Biochemist: The target is an SRCR domain-containing protein from Stichopus japonicus: MTLRRGSNRGRVGGVRRLGGCRPILLTQHDILKVLLSTATLHPNIRLAGGDLHRKGRVEVLLDGEWGTICDDDWDYNDAFVFCRQLGFKDVDKVRRDAFFGEGTGQIFIDGIECDGTERSITDCPYTSNHNCIHSEDAGVVCTSGKRLD

The starting antibody Fv, numbered sequentially along each chain, is: VH: DVQLQESGPSLVKPSQTLSLTCSVTGDSDYDGVVSWIRKFPGNRLEYMGYVKYKSRTHYNPSLKSRISITRDTSKNQYYLDLNSVTTEDTATYYCANQNYAYWGQGTLVTVSA VL: DIVLTQSPATLSVTPGNSVSLSCRASQSVPRLLHWYQQKSHESPRLLIKFATFRVSGIPSRFSGSGSGTDFTLSINSVETEDFGMYFCQQYHKRMLTFGGGTKLEIK

Computed backbone of the complex, before any changes:
Amino acid sequence: MTLRRGSNRGRVGGVRRLGGCRPILLTQHDILKVLLSTATLHPNIRLAGGDLHRKGRVEVLLDGEWGTICDDDWDYNDAFVFCRQLGFKDVDKVRRDAFFGEGTGQIFIDGIECDGTERSITDCPYTSNHNCIHSEDAGVVCTSGKRLD
Amino acid sequence: DVQLQESGPSLVKPSQTLSLTCSVTGDSDYDGVVSWIRKFPGNRLEYMGYVKYKSRTHYNPSLKSRISITRDTSKNQYYLDLNSVTTEDTATYYCANQNYAYWGQGTLVTVSA
Amino acid sequence: DIVLTQSPATLSVTPGNSVSLSCRASQSVPRLLHWYQQKSHESPRLLIKFATFRVSGIPSRFSGSGSGTDFTLSINSVETEDFGMYFCQQYHKRMLTFGGGTKLEIK
């Protein structure tokens, strides 16, 4: 029996067969897969205030701070870029008027005009000079289901 | 599911105003964006304009001097007015939602003396 | 104005064969190009948006490709229900225009 030879490693380090009674252990490969999955998360955008991870107030991380997007000119193309950047296939609903509650901090983005093909919401044209208030925070409901690409 | 339906006259005389209504049903959370598109004889499609939240509008420049698109959100209805029509405005008129996934059935409007 | 030129104007095909429909833009429109099907006495039906994204519920035999000025709608193994008109549409810089259409008909 070789387990061997193969290398006992690695297999799956921390595994079940030491001592005959084996605990369930994560391998280095499994740990790496989890880390790689989390590394594909989107650290500079998030959804807040919704009851599901696919919906909420749109928030972006700029200059080390989380802030919101004003709903002026917030439309389907803008939401599509955001939902796809976050890893969803499409947009179910565009929300305005702080539908998911008012955010705090700065309102970083106003007058956003995505064409729908941008990879990041911050690549879309916008202005930072605005007269918005948090009762105008943009939101979105992304479709269930993840992008395959 | 969102449903849209156009209504209005099928015959309008030249120089008059063509007025159509788009009624939206089937979604109480509708975002309020409606576009108007028309199809001429010969299958040419033309975007006319849209109205969106806060009654903001965009119009095809070729129509800007004679088009008006408005809405009544309490009735979930959206209106197209096209002034000073000619026989060249004979077309099938459609309304559609923001992402063009849902279209009305279309209504043929003939402009004839 | 951005002009979309669709070719051919008419495409005759035997069911089961594959076809490609062309849409050429007079100016670059990156991937702001959408494809519609319209059968007789029906409203337009959105098939592909942003050049390559197939809309939910559209059969996988439909696919879109291209960017910039040259775009293609492909139908792998045409079925009898696919006959009708096909239009491309662009929305670059909020200038919406449609192509003249391609009629897909039985050979």
């Amino acid at each position: 029996m070789t387990l061997r030879r193969g290398s006992n490693r690695g297999r799956v380090g921390g595994v079940r067969r030491l001592g005959g009674c084996r605990p369930i252990l994560l391998t280095q490969h499994d740990i790496l897969k989890v880390l790689l999955s989390t590394a594909t998360l989107h650290p500079n955008i998030r959804l807040a205030g919704g009851d599901l991870h696919r919906k909420g107030r749109v928030e972006v991380l700029l200059d080390g701070e989380w802030g919101t997007i004003c709903d002026d000119d917030w439309d389907y193309n803008d939401a599509f870029v955001f939902c796809r950047q976050l890893g969803f296939k499409d947009v179910d609903k565009v929300r305005r008027d702080a539908f998911f509650g008012e955010g705090t901090g700065q309102i970083f983005i106003d007058g956003i005009e995505c064409d729908g093909t941008e990879r990041s919401i911050t690549d879309c044209p916008y202005t930072s000079n605005h007269n918005c208030i948090h009762s105008e925070d943009a939101g979105v409901v992304c479709t269930s289901g993840k992008r395959l690409d | 599911d969102v449903q849209l339906q156009e209504s209005g006259p099928s015959l309008v005389k030249p120089s008059q105003t063509l007025s159509l209504t788009c009624s939206v049903t089937g979604d109480s959370d509708y975002d309020g964006v409606v576009s108007w598109i028309r199809k001429f004889p010969g299958n040419r499609l033309e975007y006319m304009g849209y109205v969106k939240y806060k009654s903001r509008t965009h119009y095809n420049p070729s129509l800007k001097s004679r088009i008006s698109i408005t809405r009544d959100t309490s009735k979930n209805q959206y209106y197209l007015d096209l002034n000073s029509v000619t026989t060249e405005d004979t077309a099938t008129y459609y309304c559609a939602n923001q992402n063009y996934a849902y279209w009305g059935q279309g209504t043929l409007v003939t402009v004839s003396a | 104005d951005i002009v979309l030129t669709q070719s051919p104007a008419t495409l005759s095909v035997t069911p089961g064969n594959s076809v490609s429909l062309s849409c050429r833009a007079s100016q670059s429109v990156p991937r702001l190009l959408h494809w519609y099907q319209q059968k007789s006495h029906e409203s337009p039906r959105l098939l592909i948006k942003f050049a390559t994204f197939r809309v939910s519920g559209i059969p996988s035999r439909f696919s879109g490709s291209g960017s910039g000025t040259d775009f293609t709608l492909s139908i792998n193994s045409v079925e009898t229900e696919d006959f009708g008109m096909y239009f491309c549409q662009q929305y670059h810089k909020r200038m919406l225009t449609f192509g003249g259409g391609t009629k897909l008909e039985i050979k």

Structural biologist: All structures and binding changes here are computed predictions, not measurements.

Biochemist: The first trial is light-chain (LC) Leu32→Asn. The leucine rests against target Asp115 and Thr117. Does this make association less stable?

Structural biologist: No, predicted association becomes more stable, making this our reference, the design we build on. The pose shifts, Asn32 hydrogen-bonds to target Asp115's side chain and backbone, and LC His92 also bonds to it. That aspartate probably prefers polar partners.

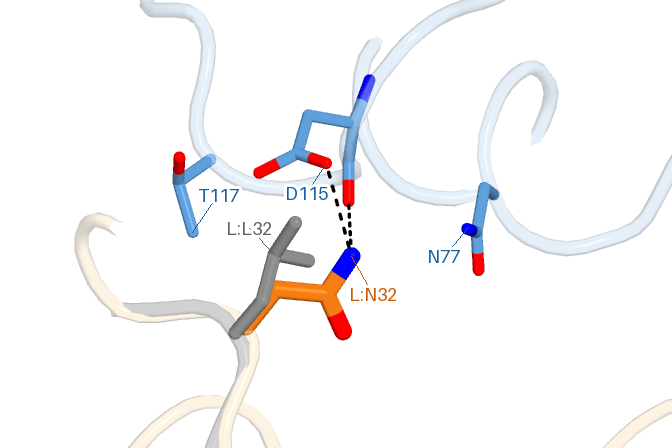
LC Leu32→Asn, with the old side chain gray, the new one orange, and target Asn77, Asp115 and Thr117 blue. Throughout, dashed lines are the polar contacts of just the one model drawn; the description keeps to bonds found in a majority of the models.

Biochemist: LC Arg94 forms salt bridges with target Asp75 and Asp78 and touches Glu113. Rate Arg94→Asp as positive, negative or null for affinity.

Structural biologist: Strongly negative, by prediction. No reliable pose emerges, but an acid facing this acidic patch would plausibly be repelled.

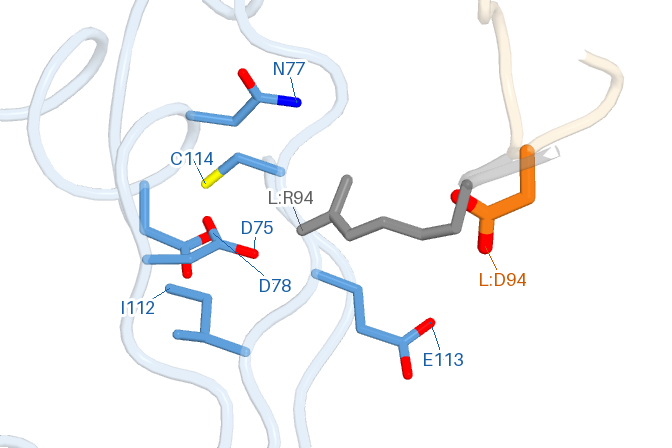
LC Arg94→Asp near target Asp75, Asp78 and Glu113.

Biochemist: Heavy-chain (HC) Tyr53 contacts target Asp71 and Arg96 and hydrogen-bonds to Asp97. Will Tyr53→Pro strengthen engagement?

Structural biologist: No, modelled engagement is about as strong, so the reference stays. The pose shifts and proline makes no lasting contact, suggesting the ring is dispensable.

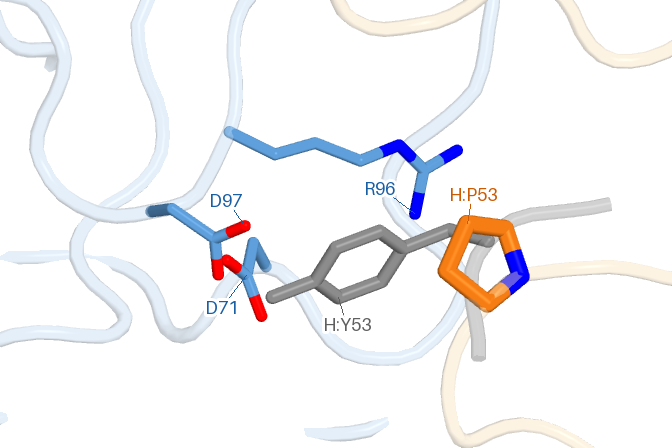
HC Tyr53→Pro near target Asp71, Arg96 and Asp97.

Biochemist: HC Gln98 lies against target Asp75 and Tyr76. Should I prioritize Gln98→Lys?

Structural biologist: No, predicted binding falls. Lysine pairs with target Asp75, but the pose moves and HC Asp31 loses its salt bridge to target Arg96. Positive charge may be unwelcome near that arginine.

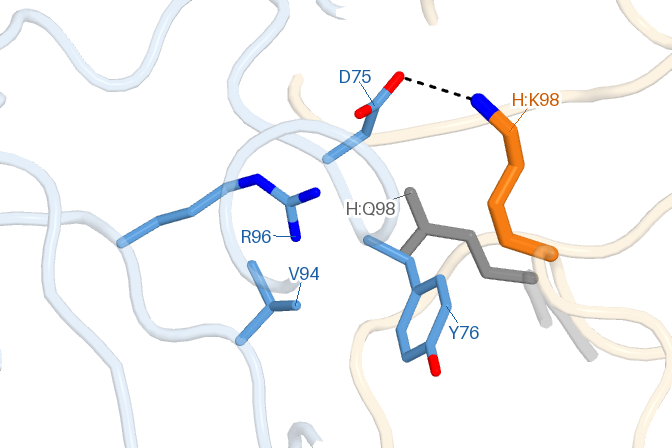
HC Gln98→Lys near target Asp75, Tyr76 and Arg96.

Biochemist: HC Asp31→Ala + LC Arg94→Val removes the partners of target Arg96 and of Asp75 and Asp78, respectively. Is this a stronger or weaker binder?

Structural biologist: Much weaker in the predictions, with no dependable pose. Lost salt bridges are a likely cause, though I can't divide the blame.

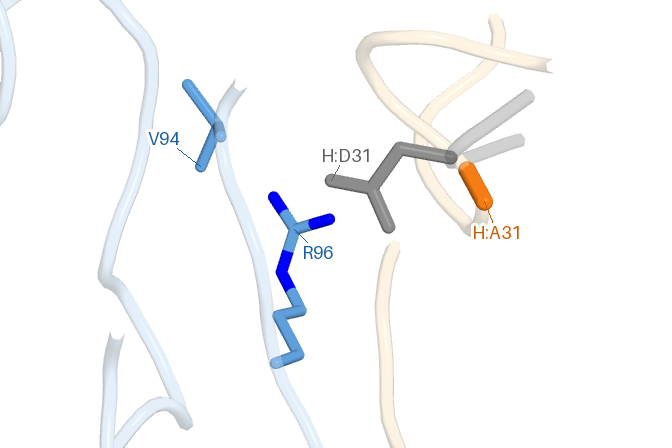
HC Asp31→Ala near target Val94 and Arg96.

Biochemist: Does HC Arg56→Lys + LC Asn32→Leu destabilize association? The arginine bridges target Asp72 and Asp73, and the asparagine bonds to target Asp115.

Structural biologist: Yes, computed stability drops. Lysine only grazes Asp73, and Asp115 loses its hydrogen bonds to LC positions 32 and 92 as the pose shifts. Both losses may matter.

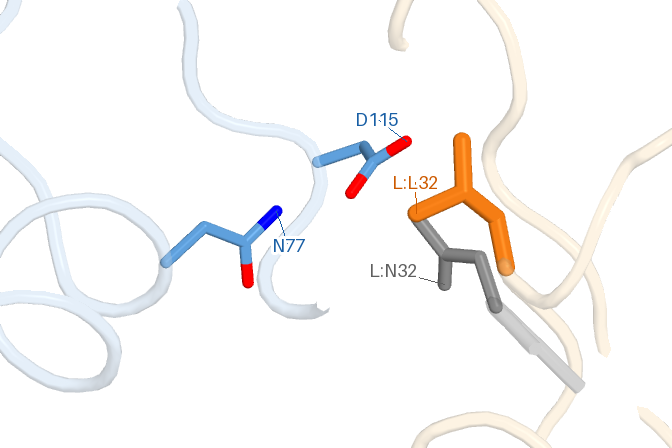
LC Asn32→Leu near target Asn77 and Asp115.

Biochemist: LC Lys49, in the framework, hydrogen-bonds to target Tyr76 and pairs with Asp90. How do you rate Lys49→Asp for affinity?

Structural biologist: Strongly negative is the prediction. Without a trustworthy pose, I can only infer that attraction to Asp90 turns into repulsion.

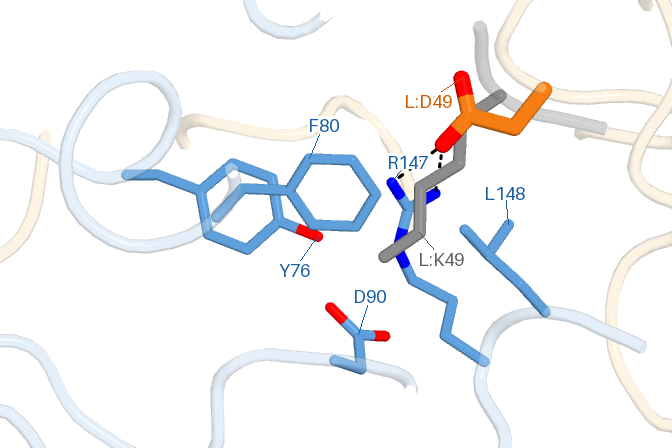
LC Lys49→Asp near target Tyr76, Phe80 and Asp90.

Biochemist: Will HC Gln98→Glu + HC Asn99→His engage the target more strongly? Both original CDR-H3 residues touch target Tyr76, and the glutamine also meets Asp75.

Structural biologist: Yes, predicted binding strengthens, and this becomes the reference. In a shifted pose, Glu98 bonds to Tyr76's backbone and forms a salt bridge with target Arg96, while His99 stays against Tyr76. An acid suiting Arg96 would fit lysine's poorer result, although neither substitution is isolated.

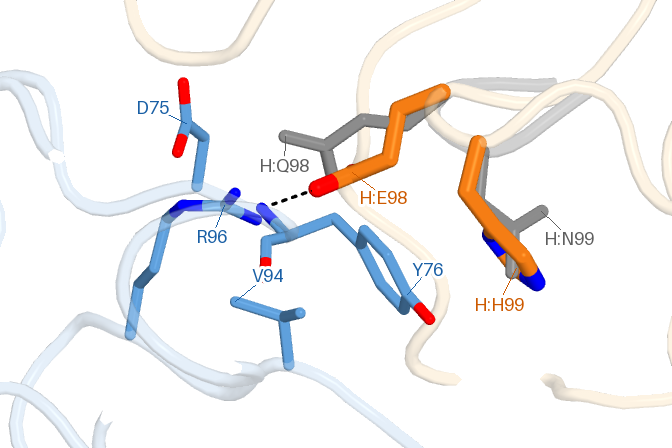
HC Gln98→Glu + HC Asn99→His near target Asp75, Tyr76 and Arg96.

Biochemist: Should I prioritize HC Asp31→Glu + HC Tyr53→Glu + HC His99→Glu + LC Phe50→Asn? The first two positions contact target Arg96, the histidine meets Tyr76, and the phenylalanine covers target Tyr76, Asn77, Phe80, Gly116 and Thr117.

Structural biologist: No, expected binding falls sharply, and the pose is uncertain. Adding acids against a largely acidic surface and removing a well-packed ring could both hurt.

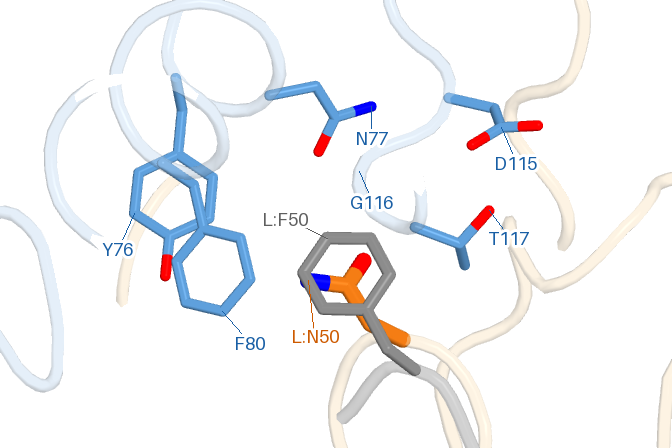
LC Phe50→Asn near target Tyr76, Asn77 and Phe80.

Biochemist: Consider HC Asp31→Lys + HC Lys54→Arg + LC Phe53→Leu + LC Tyr91→Phe. On the target, the aspartate pairs with Arg96, the lysine with Asp72 and Glu136, the phenylalanine meets Phe80 and Arg84, and the tyrosine brushes Asn77. Stronger or weaker?

Structural biologist: Weaker, as modelled. HC Lys31 pairs with target Asp97, and HC Arg54 with Asp71, Asp72, Asp97 and Glu136. LC Leu53 keeps only target Phe80, and LC Phe91 remains marginal. Lost contacts with Arg96 and Arg84 may outweigh the new salt bridges.

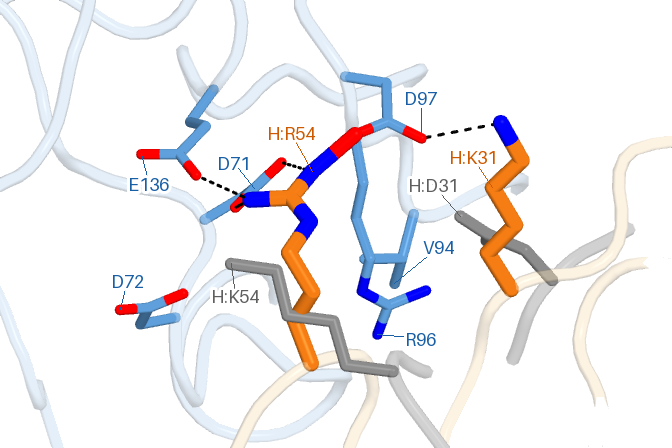
HC Lys54→Arg + HC Asp31→Lys near target Asp71, Asp72, Arg96, Asp97 and Glu136.

Biochemist: LC Arg31 leans on target Thr117. Does Arg31→Gly make association less stable?

Structural biologist: No, predicted stability is about the same, and the reference stays. Glycine hardly reaches Thr117, so that contact probably contributes little.

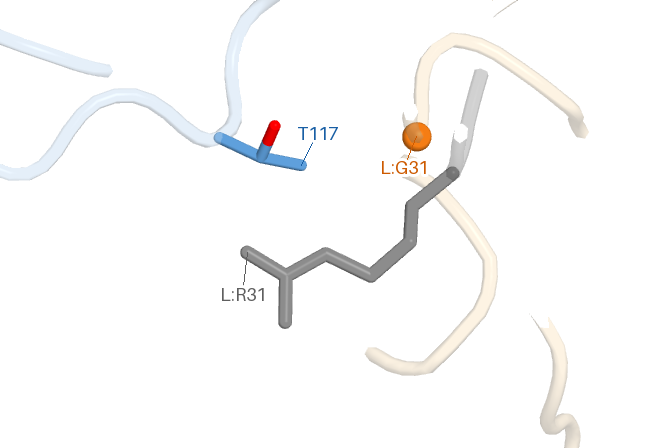
LC Arg31→Gly near target Thr117.

Biochemist: Rate HC Gly32→Asp + HC His99→Thr + LC Asn32→Arg + LC Phe50→Thr. In order, the originals graze target Arg96, touch Tyr76, bond to Asp115 and cover the patch around Phe80.

Structural biologist: Strongly negative for predicted affinity. The pose shifts: HC Asp32 has no stable contact, and HC Thr99 skims target Val91 and Asp92. LC Arg32 trades target Asp115 for salt bridges to Asp75 and Asp78, while LC Thr50 retains only target Tyr76. Lost packing and hydrogen bonds plausibly share responsibility.

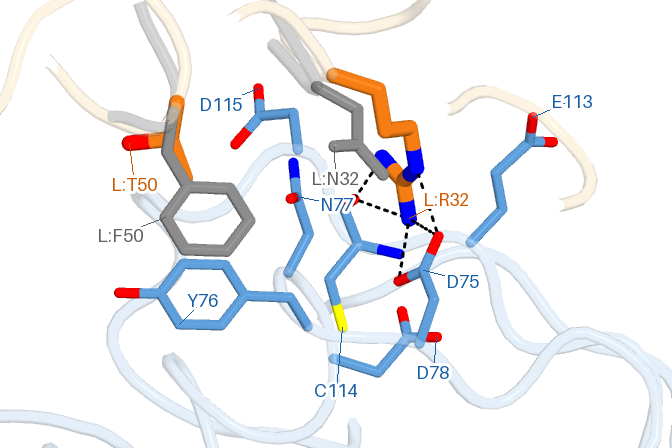
LC Asn32→Arg + LC Phe50→Thr near target Asp75, Tyr76, Asp78 and Asp115, with the old binder overlaid on the new pose.

Biochemist: Will LC Phe50→Trp + LC Arg94→Lys strengthen engagement? The phenylalanine covers that same patch, and the arginine engages target Asp75, Asp78, Glu113 and the Cys114 backbone.

Structural biologist: No, modelled engagement is far weaker. Tryptophan loses target Tyr76, and lysine keeps only Asp75. Ring shape, arginine's branched hydrogen-bonding tip, or both seem to matter, even with aromaticity and charge preserved.

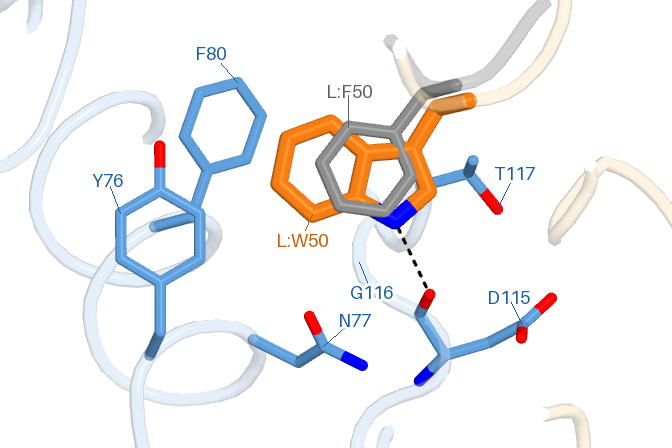
LC Phe50→Trp near target Tyr76, Asn77 and Phe80.

Biochemist: Should I prioritize HC Arg56→Lys + HC Glu98→Gln + LC Arg31→Leu + LC Asn32→Leu? Their current target partners are, respectively, Asp72 and Asp73; Tyr76 and Arg96; Thr117; and Asp115.

Structural biologist: No, predicted binding falls steeply. Lysine keeps only Asp73, and glutamine loses the Arg96 bridge and Tyr76 backbone bond. The leucines touch Thr117 and Asp115 without hydrogen bonding. These polar losses probably accumulate.

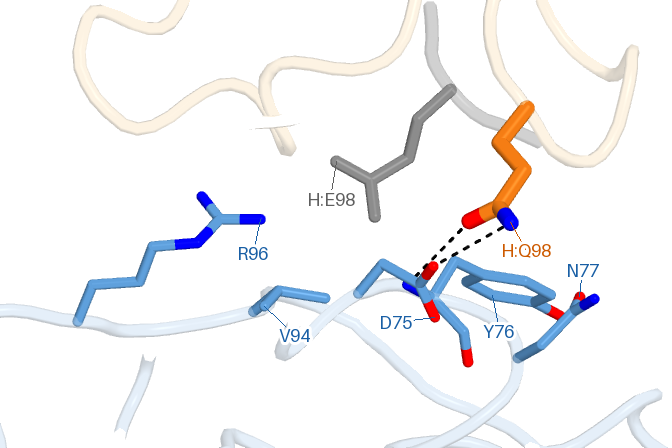
HC Glu98→Gln near target Asp75, Tyr76 and Arg96.

Biochemist: Take HC Tyr30→Phe + HC Lys52→Met + LC Arg31→Gly + LC Thr52→Ser. The tyrosine brushes target Arg95, the lysine pairs with Asp73, the arginine touches Thr117, and the threonine has no consistent partner. Stronger or weaker?

Structural biologist: A stronger binder by prediction, and the new reference. LC Gly31's backbone bonds to target Asp115, which LC Pro30 now touches. HC Met52 grazes target Trp74 and Arg96, while HC Phe30 and LC Ser52 make no lasting contact. Glycine alone was neutral, so the contacts don't fully explain the gain.

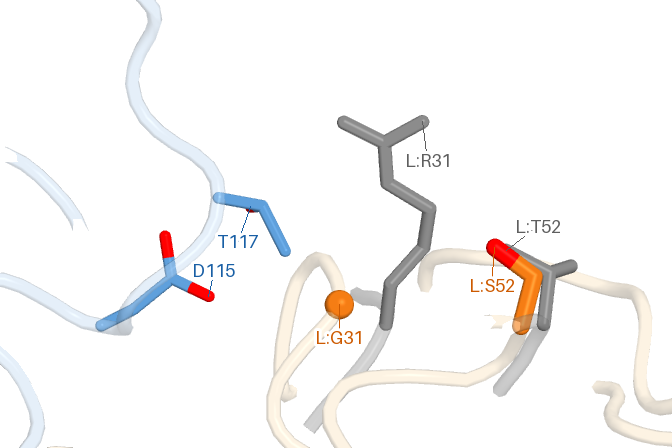
LC Arg31→Gly + LC Thr52→Ser near target Asp115 and Thr117.

Biochemist: HC Tyr53 now hydrogen-bonds to target Asp71 and lies against Arg96 and Asp97. Does Tyr53→Ile destabilize association?

Structural biologist: No, computed stability is about the same, and the reference stands. Isoleucine keeps only Arg96, again suggesting that tyrosine's contacts add little overall.

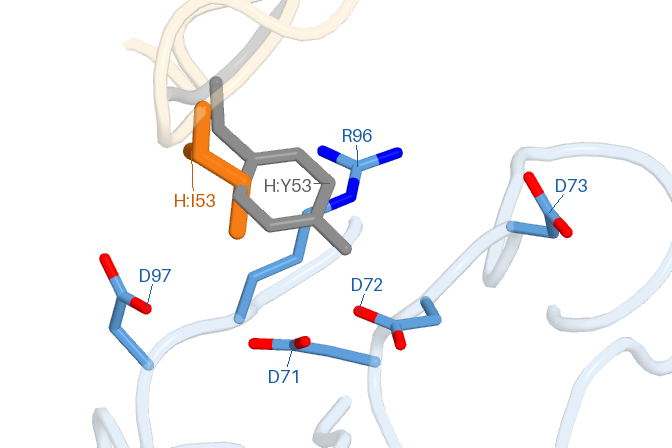
HC Tyr53→Ile near target Asp71, Arg96 and Asp97.

Biochemist: Which design is best overall?

Structural biologist: The one carrying HC Tyr30→Phe + HC Lys52→Met + HC Gln98→Glu + HC Asn99→His + LC Arg31→Gly + LC Leu32→Asn + LC Thr52→Ser. Its interface is confidently modelled, and it is predicted to bind far better than the start: VH: DVQLQESGPSLVKPSQTLSLTCSVTGDSDFDGVVSWIRKFPGNRLEYMGYVMYKSRTHYNPSLKSRISITRDTSKNQYYLDLNSVTTEDTATYYCANEHYAYWGQGTLVTVSA VL: DIVLTQSPATLSVTPGNSVSLSCRASQSVPGNLHWYQQKSHESPRLLIKFASFRVSGIPSRFSGSGSGTDFTLSINSVETEDFGMYFCQQYHKRMLTFGGGTKLEIK

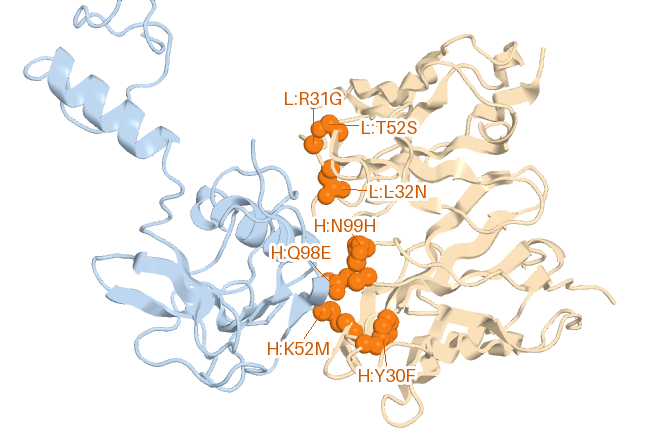
The final complex, with the target pale blue, the binder pale orange, and side chains differing from the start as orange spheres.

Biochemist: What does this target want from a binder?

Structural biologist: The predictions favor locally matched charges: LC Arg94 at the acidic patch around target Asp75, LC Lys49 by target Asp90, and a polar LC Asn32 against target Asp115. On evidence from combined substitutions only, they also favor HC Arg56 by target Asp72 and Asp73, HC Glu98 by target Arg96, and the rings of HC His99 and LC Phe50 on target Tyr76. HC position 53 and LC position 31 appear tolerant.

They disfavor acids at LC 49 or 94, lysine at HC 98 and leucine at LC 32. They also caution against assuming that similar side chains are interchangeable, or that new salt bridges repay the loss of established contacts.